The target is a Thoeris anti-defense 2-like domain-containing protein from Leptotrichiaceae, possibly just one domain of it. The site is mostly loops, with a few strand residues and a helix glutamate, and the binder is an antibody Fv.

Target sequence: MTFSEAFTIIREDGAKAMRLPKWNNDVRVKVQNLDGTLCNTHPYLYVESRFGRVPWIPNYVELFAKEWEIV

Starting Fv: VH: QVQLQQSGAELMKPGASVKISCKSTGYTSTRSVIEWIKQRPGHGLEWIGEILLFIGATNYNEKFKGKATFTADTSSNTAYMQLSSLTFEDSAVYYCARDDSATGSYLAPYWGQGTSVTVSS VL: DIVMTQSPSSLSASLGGRVTITCKASQDIGKHVGWYQHRPGKGPRLLIHYASDLQPGIPSRFSGGGSGRDYSFNISNLEPEDIATYYCLQHYGLATFGGGTKLEIK

Folding the sequences together gives this model.
């Protein structure tokens, strides 16, 4: 699916993540939705991996990919 | 073009410690991972571990826990591996390698030239 | 730990010939395998990623394949610069190399 389609799904269901098929299996993009704290005033996207969590800054290859999967 | 330059050869005595540097030049990413690899004479390649430079998070091969310690200096784009309590088995060529993709793959196309460590009495 | 069993440990082949190297993983690794070339006097070079995808600039006479636990690497039309030791590397988990295959050309 496209980035736009996958993003729509994961923003509506915080239990879900999106990834590209050739990424290492531990690597996924998730939405951090608002949690009612002062430290979380806007939703954001992050990469979760075996290293932990870092903010996701997509590149154009990722944004224009059509192979996004929900996991 | 990404290039990795390692520090020079080291002649060490048993029980000492050594610190190998790996300087990355060219394009760098805040998601770049440095891999460390060992090759003893007459042996194959052996993975030591990895460090994500942006946050300093590390993963080690269990065999090298307590032997190798990774650090990084982001201001100089330099990763370090310290080997402690050197023995004759630590005599090897040590490589650093960097992937270009930052995340999504832990497979490194860019390699340093290697650093020879010789442990002798 | 995921063990990569690489075969054979050494090969001898003729110029213009073809060789096949295999790696068997101790578990399904989902094509998270790369193939490296280590020529004498040079640093290792990545040839293939994701089991079968050629790195940019690598000649098409290098190829790979496989899935699950069983992976293969092929060199066709052998050239003198192909004298090297070849390694598979799994990166599904914490990385492990195969034992290597030393290629000689007679």
């Amino acid at each position: 699916m496209t980035f736009s389609e996958a993003f729509t799904i994961i923003r509506e269901d915080g239990a879900k993540a999106m990834r590209l098929p050739k990424w290492n299996n531990d690597v996924r993009v998730k939405v951090q939705n608002l949690d009612g704290t002062l430290c979380n005033t806007h939703p954001y996207l992050y990469v979760e991996s075996r290293f932990g969590r870092v903010p996701w800054i997509p590149n154009y290859v990722e944004l224009f990919a059509k192979e996004w999967e929900i996991v | 073009q990404v290039q990795l330059q390692q520090s020079g050869a080291e002649l060490m005595k048993p029980g000492a410690s050594v610190k190998i540097s790996c300087k990355s030049t060219g394009y760098t990413s805040t998601r770049s991972v440095i891999e460390w690899i060992k090759q003893r004479p007459g042996h194959g390649l052996e993975w030591i571990g990895e460090i994500l430079l942006f946050i300093g998070a590390t993963n080690y091969n269990e065999k090298f826990k307590g032997k190798a310690t990774f650090t990084a200096d982001t201001s100089s784009n330099t990763a370090y591996m310290q080997l402690s309590s050197l023995t004759f088995e630590d005599s090897a060529v040590y490589y650093c390698a960097r992937d270009d993709s930052a995340t999504g793959s832990y497979l490194a196309p860019y390699w340093g030239q290697g650093t020879s460590v010789t442990v002798s009495s | 730990d995921i063990v990569m069993t690489q075969s054979p440990s050494s090969l001898s082949a003729s110029l213009g010939g073809r060789v096949t190297i295999t790696c068997k993983a101790s578990q399904d690794i989902g094509k998270h395998v790369g193939w490296y070339q280590h020529r004498p006097g040079k640093g290792p070079r990545l040839l293939i990623h994701y089991a079968s995808d050629l790195q940019p600039g690598i000649p098409s006479r290098f190829s790979g394949g496989g899935s699950g636990r069983d992976y293969s690497f092929n060199i066709s039309n052998l050239e003198p610069e192909d004298i090297a030791t070849y390694y598979c590397l799994q990166h599904y988990g914490l990385a492990t190399f195969g034992g290597g295959t030393k290629l000689e050309i007679k």

Every structure and binding outcome here comes from computation, not experiment. Numbering is sequential along each chain. Antibody residues carry VH or VL, and unlabelled residues are the target's.

At the start, VH Val33, Glu50, Leu52 and Ala57 surround target Phe51, and VH Glu50 pairs with target Arg50. VL covers the loop from Lys22 to Asn25, while CDR-H3 reaches Asn24, Val47 and Arg50. Each mutant is built on and compared with the working design, meaning the best one so far.

The first mutant is VL G93E, at a CDR-L3 glycine with no lasting target contact. Predicted binding is essentially unchanged. The glutamate finds no steady partner either, which probably explains why, and the glycine stays.

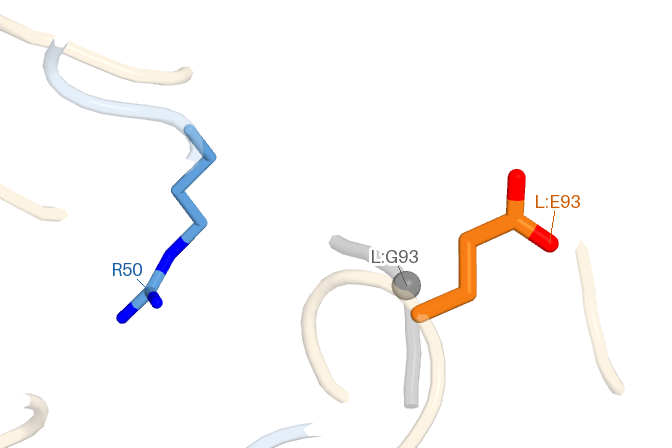
VL G93E near target Arg50, with the old side chain gray, the new one orange and target residues blue. These views use one predicted model apiece and draw its polar contacts as dashes; the text follows the consensus of the predictions, so the two can differ.

VL H32Y/L94I changes a CDR-L1 histidine that hydrogen-bonds to the Trp23 backbone and rests against Asn24, plus a CDR-L3 leucine that grazes Arg50. The pair outperforms the start in silico and becomes the working design. VL Tyr32 keeps the hydrogen bond and lies across Trp23, Asn24 and Asn25, while VL Ile94 has no steady contact. Broader coverage of the loop is the likely benefit, though neither mutation is tested alone.

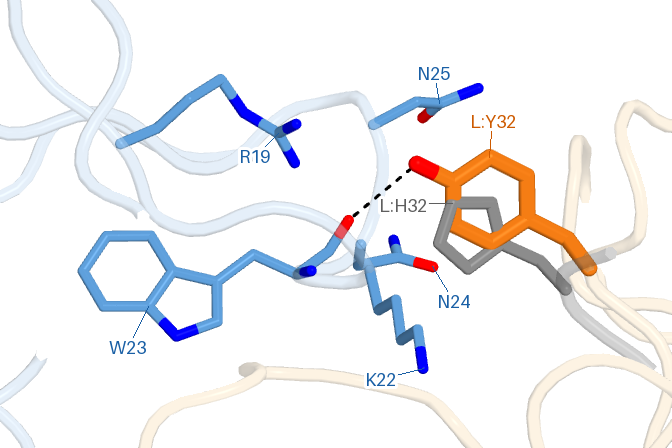
VL H32Y beside target Arg19 and Lys22 to Asn25.

Next is VH I55V with VL Y50K. The isoleucine, in CDR-H2, only brushes Phe51 and Val54, and the tyrosine, in CDR-L2, lies against Lys22. The predicted loss is large. No reliable pose emerges, so there are no new contacts to read. Repulsion between the new lysine and Lys22 is plausible but remains a guess.

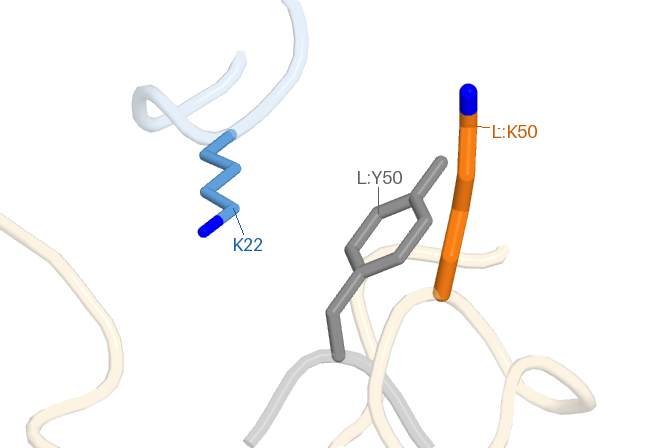
VL Y50K with target Lys22.

VL Y32Q replaces the tyrosine spanning Trp23 to Asn25, and the modelled interaction gets weaker. Glutamine only skims the loop and lacks the hydrogen bond to Trp23. Elsewhere, VH Arg31 loses its bond to the Ile57 backbone and a salt bridge to Glu62. A flexible polar side chain seems a poor substitute for a flat ring here.

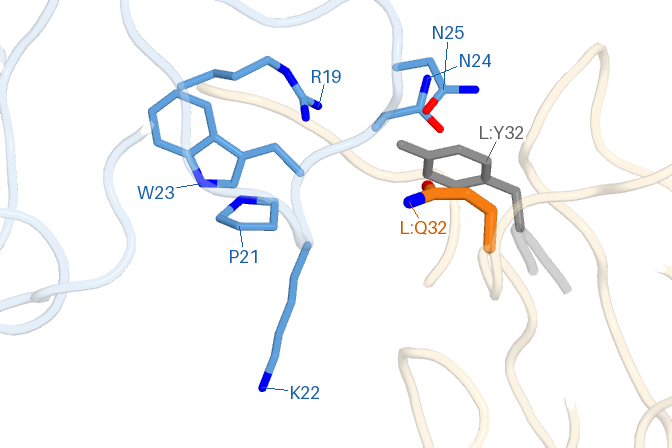
VL Y32Q with target Arg19 and Pro21 to Asn25.

VH F54T/T103H/Y106K comes with VL Y92S. Beforehand, VH Phe54 touches Val54, VH Thr103 contacts Trp23 and the Asn24 backbone, VH Tyr106 leans on Arg50, and VL Tyr92 makes a backbone hydrogen bond to Asn25. Predicted binding is greatly reduced. VH His103 shifts to Val27 and Val47, and VL Ser92 keeps the backbone bond, but VH Thr54 loses contact and VH Lys106 puts a positive charge beside Arg50. That repulsion is a reasonable suspect, although the four mutations cannot be separated.

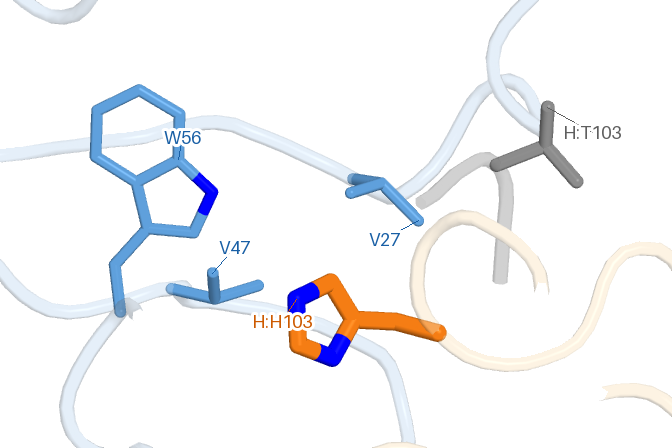
VH T103H with target Val27, Val47 and Trp56, the old binder overlaid on the new pose.

Another mutant combines VH I55V with VL Y32N/H91L/Y92W. Besides the loosely engaged isoleucine, it replaces the VL residues that hydrogen-bond to Trp23, Asn24 and Asn25, respectively. It underperforms badly in silico. VH Val55 meets Val54 and VL Trp92 rests on Asn25, but VL Asn32 and Leu91 hardly reach the loop, and those hydrogen bonds disappear. The new packing apparently cannot replace the polar grip.

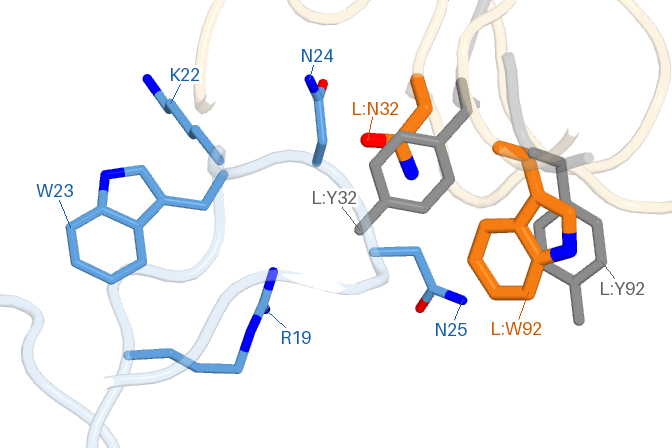
VL Y32N/Y92W beside target Arg19 and Lys22 to Asn25.

VH I55P with VL Y32W again changes the isoleucine near Val54 and the tyrosine bonded to Trp23. This is predicted to diminish binding sharply. VH Pro55 contacts Val54, and VL Trp32 covers Lys22 through Asn25 but without the hydrogen bond. Losing that bond may matter more than gaining ring area, or proline may strain CDR-H2.

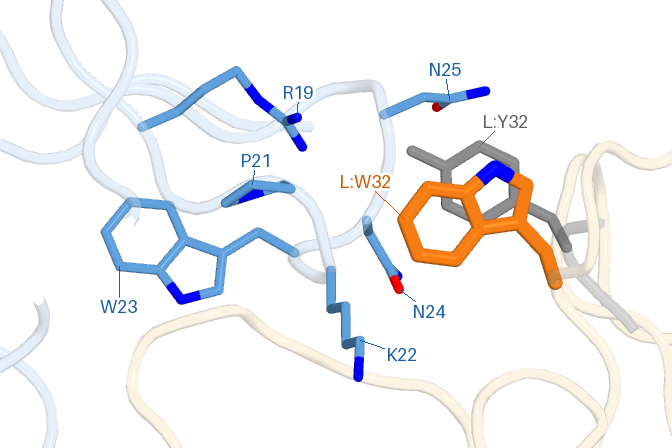
VL Y32W with target Arg19 and Pro21 to Asn25.

VH L52V shortens a CDR-H2 leucine that sits against Phe51. The result is a large predicted loss, and the complex can no longer be placed with confidence. With no contacts to inspect, one can only infer that a shorter, beta-branched side chain fits poorly around Phe51.

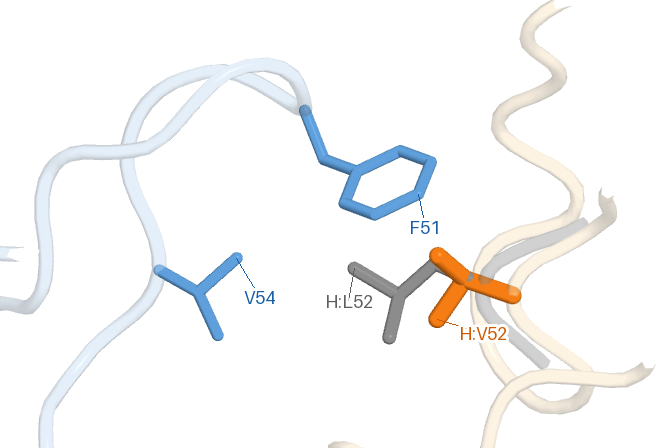
VH L52V with target Phe51 and Val54.

VH G104Y adds a ring at a CDR-H3 glycine whose backbone hydrogen-bonds to Arg50. Predicted binding is improved, and the mutation joins the working design. The tyrosine settles against Trp23, Val27 and Val47, and its backbone pairs with that of Asn24. VH Thr103 leaves Trp23, while VH Tyr106 gains Asn24, Val27 and Phe51. The ring probably fills a hydrophobic patch that glycine cannot cover.

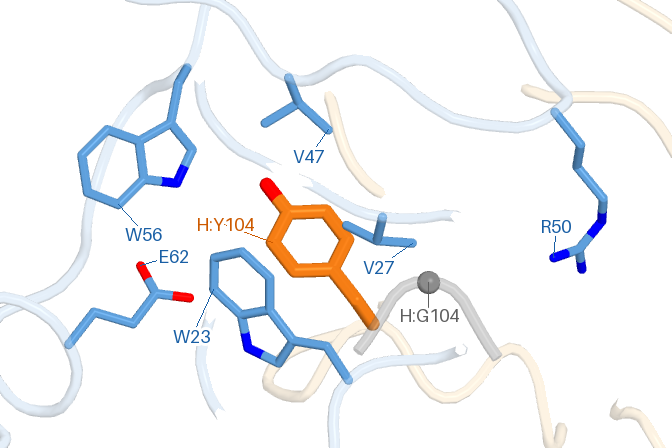
VH G104Y among target Trp23, Val27, Val47, Arg50, Trp56 and Glu62.

VH E50Y replaces the CDR-H2 glutamate that forms a salt bridge with Arg50 and touches Phe51. The modelled interaction gets much weaker. Tyrosine still touches Phe51, but the salt bridge goes, as does packing by VH Phe54 and Ala57. New hydrogen bonds elsewhere, to Asp26 and Arg50, do not appear to make up for the missing charge pair and possible crowding.

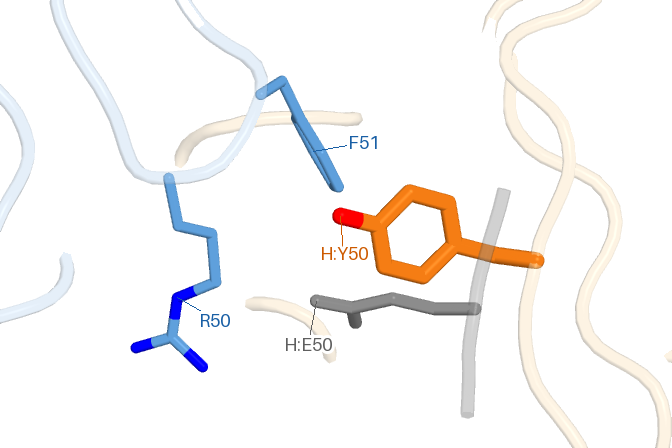
VH E50Y with target Arg50 and Phe51.

VH L52I/Y106D alters the leucine on Phe51 and the tyrosine that now contacts Asn24, Val27, Arg50 and Phe51. In silico, it underperforms by a wide margin. VH Ile52 still meets Phe51, while VH Asp106 trades the ring's packing for a salt bridge to Arg50. That looks like a poor exchange, though beta branching at VH position 52 could also contribute, as the valine suggests.

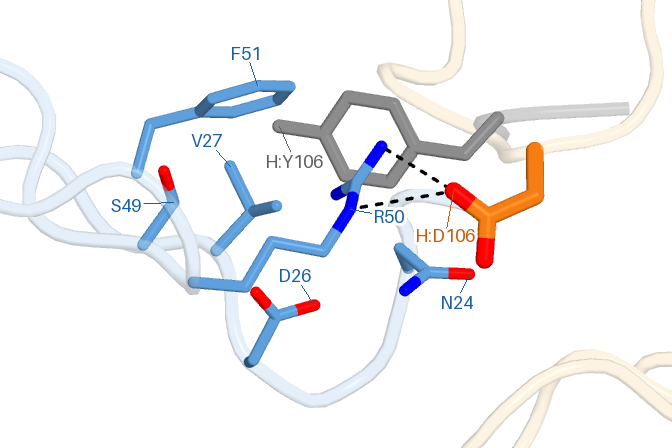
VH Y106D with target Asn24, Asp26, Val27, Ser49, Arg50 and Phe51.

VH I55Y/S105E is paired with VL H91Y/I94L. VH Ile55 grazes Phe51, Arg53 and Val54, VH Ser105 grazes Asn24, VL His91 makes a backbone hydrogen bond to Asn24, and VL Ile94 has no steady partner. The set is predicted to boost binding, and all four mutations are carried forward. VH Tyr55 rests on Val54, VH Glu105 lies against Lys22, and VL Tyr91 adds packing on Asn24 while keeping the bond. The restored VL Leu94 only brushes Arg50. Further hydrogen bonds form to target Asn24, Asn25 and Asn59. Firming up several loose contacts probably helps, but no single mutation can take the credit.

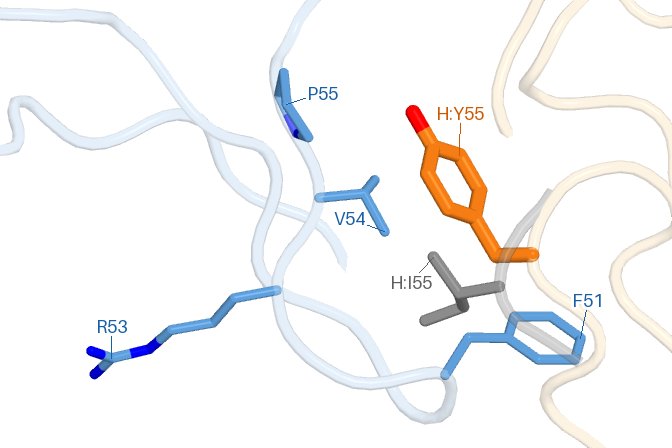
VH I55Y with target Phe51, Arg53, Val54 and Pro55.

In CDR-H2, VH F54A/A57N changes a phenylalanine that by now has no steady contact and an alanine touching Phe51. The mutant performs about equally in silico and is not kept. VH Ala54 stays out of contact, so the ring seems dispensable in this background. VH Asn57 retains the packing and adds a hydrogen bond to the Phe51 backbone, with no evident net benefit.

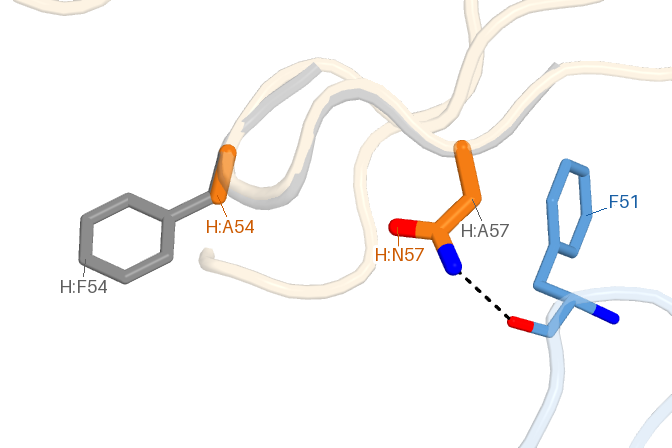
VH F54A/A57N with target Phe51.

VH N59S with VL Y91F changes a CDR-H2 asparagine at the fringe of Arg50 and Phe51, and the tyrosine holding Asn24. Predicted binding is strongly reduced. VH Ser59 contacts Arg50, and VL Phe91 stays on Asn24 but loses the backbone hydrogen bond. VL Tyr92 also loses its bond to Asn25, and VH Tyr106 comes off Arg50. Removing a hydroxyl need not break a backbone bond, so a shift in the loops, caused by either mutation, seems likely.

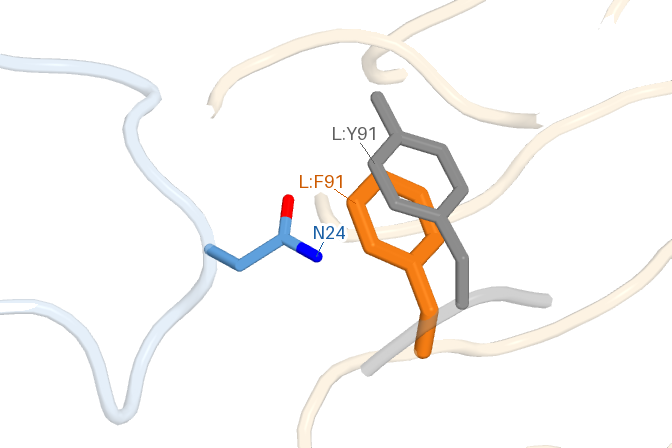
VL Y91F with target Asn24.

VH E50Q swaps the glutamate on Arg50 and Phe51 for a neutral residue of similar shape, and brings a predicted loss. Glutamine keeps the Phe51 contact without the salt bridge, and some CDR-H3 contacts rearrange. Taken with E50Y, this suggests that the charge itself matters and that tyrosine's bulk costs something extra.

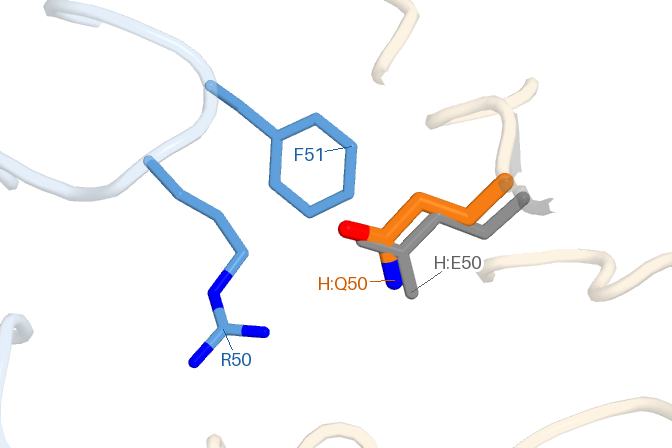
VH E50Q with target Arg50 and Phe51.

VH Y55F/Y104K replaces the tyrosine on Val54 and the one now nestled among Trp23, Val27, Val47 and Trp56. The modelled interaction weakens. VH Phe55 touches Val54 and Pro55. VH Lys104 keeps Trp23, Val27 and the Asn24 backbone bond but gives up Val47 and Trp56. It forms a salt bridge with Glu62 as VH Arg31 loses its own, so the mutant may be sacrificing packing merely to move a charge pair.

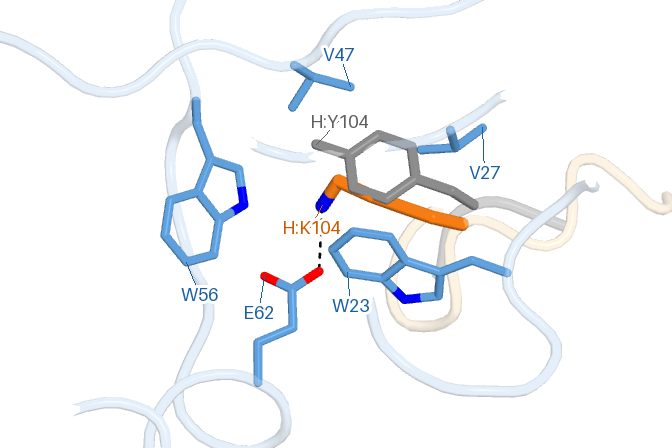
VH Y104K among target Trp23, Val27, Val47, Trp56 and Glu62.

The best design overall carries VH I55Y/G104Y/S105E and VL H32Y/H91Y. It far outperforms the start in silico, and its interface is predicted with confidence.

Final Fv: VH: QVQLQQSGAELMKPGASVKISCKSTGYTSTRSVIEWIKQRPGHGLEWIGEILLFYGATNYNEKFKGKATFTADTSSNTAYMQLSSLTFEDSAVYYCARDDSATYEYLAPYWGQGTSVTVSS VL: DIVMTQSPSSLSASLGGRVTITCKASQDIGKYVGWYQHRPGKGPRLLIHYASDLQPGIPSRFSGGGSGRDYSFNISNLEPEDIATYYCLQYYGLATFGGGTKLEIK

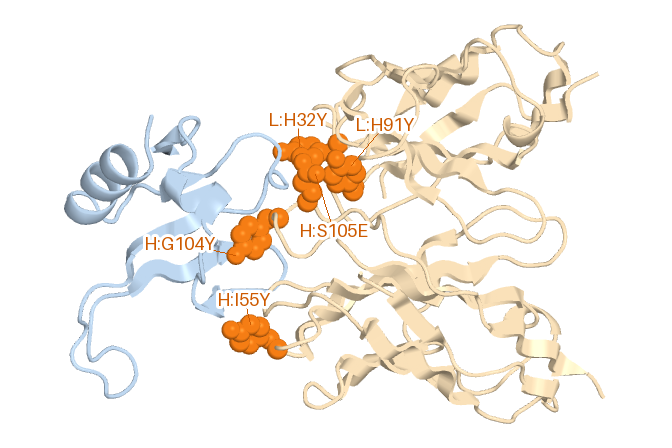
The whole final complex, with the target pale blue, the binder pale orange and side chains that differ from the start as orange spheres.

Against this target, the predictions favor rings that combine packing with hydrogen bonding along the Trp23 to Asn25 loop, as the tyrosines at VL 32, 91 and 92 do. They also favor a large aromatic at VH 104 for the patch of Trp23, Val27, Val47 and Trp56, with VH Tyr106 spanning Asn24 and Arg50. Around Arg50 and Phe51, the preference is for a negative charge at VH 50 and leucine at VH 52. At the edges, the best model has VH Tyr55 on Val54, VH Arg31 on Ile57 and Glu62, and VL Tyr50, VL Asp53 and VH Glu105 around Lys22.

The predictions argue against neutralizing VH Glu50, shortening VH Leu52 or putting an amide at VL 32. Less certainly, since those mutations come in combinations, they also disfavor replacing interface tyrosines with charged residues, placing lysine near Lys22 or Arg50, and giving up hydrogen bonds to the Trp23 to Asn25 loop for extra hydrophobic surface.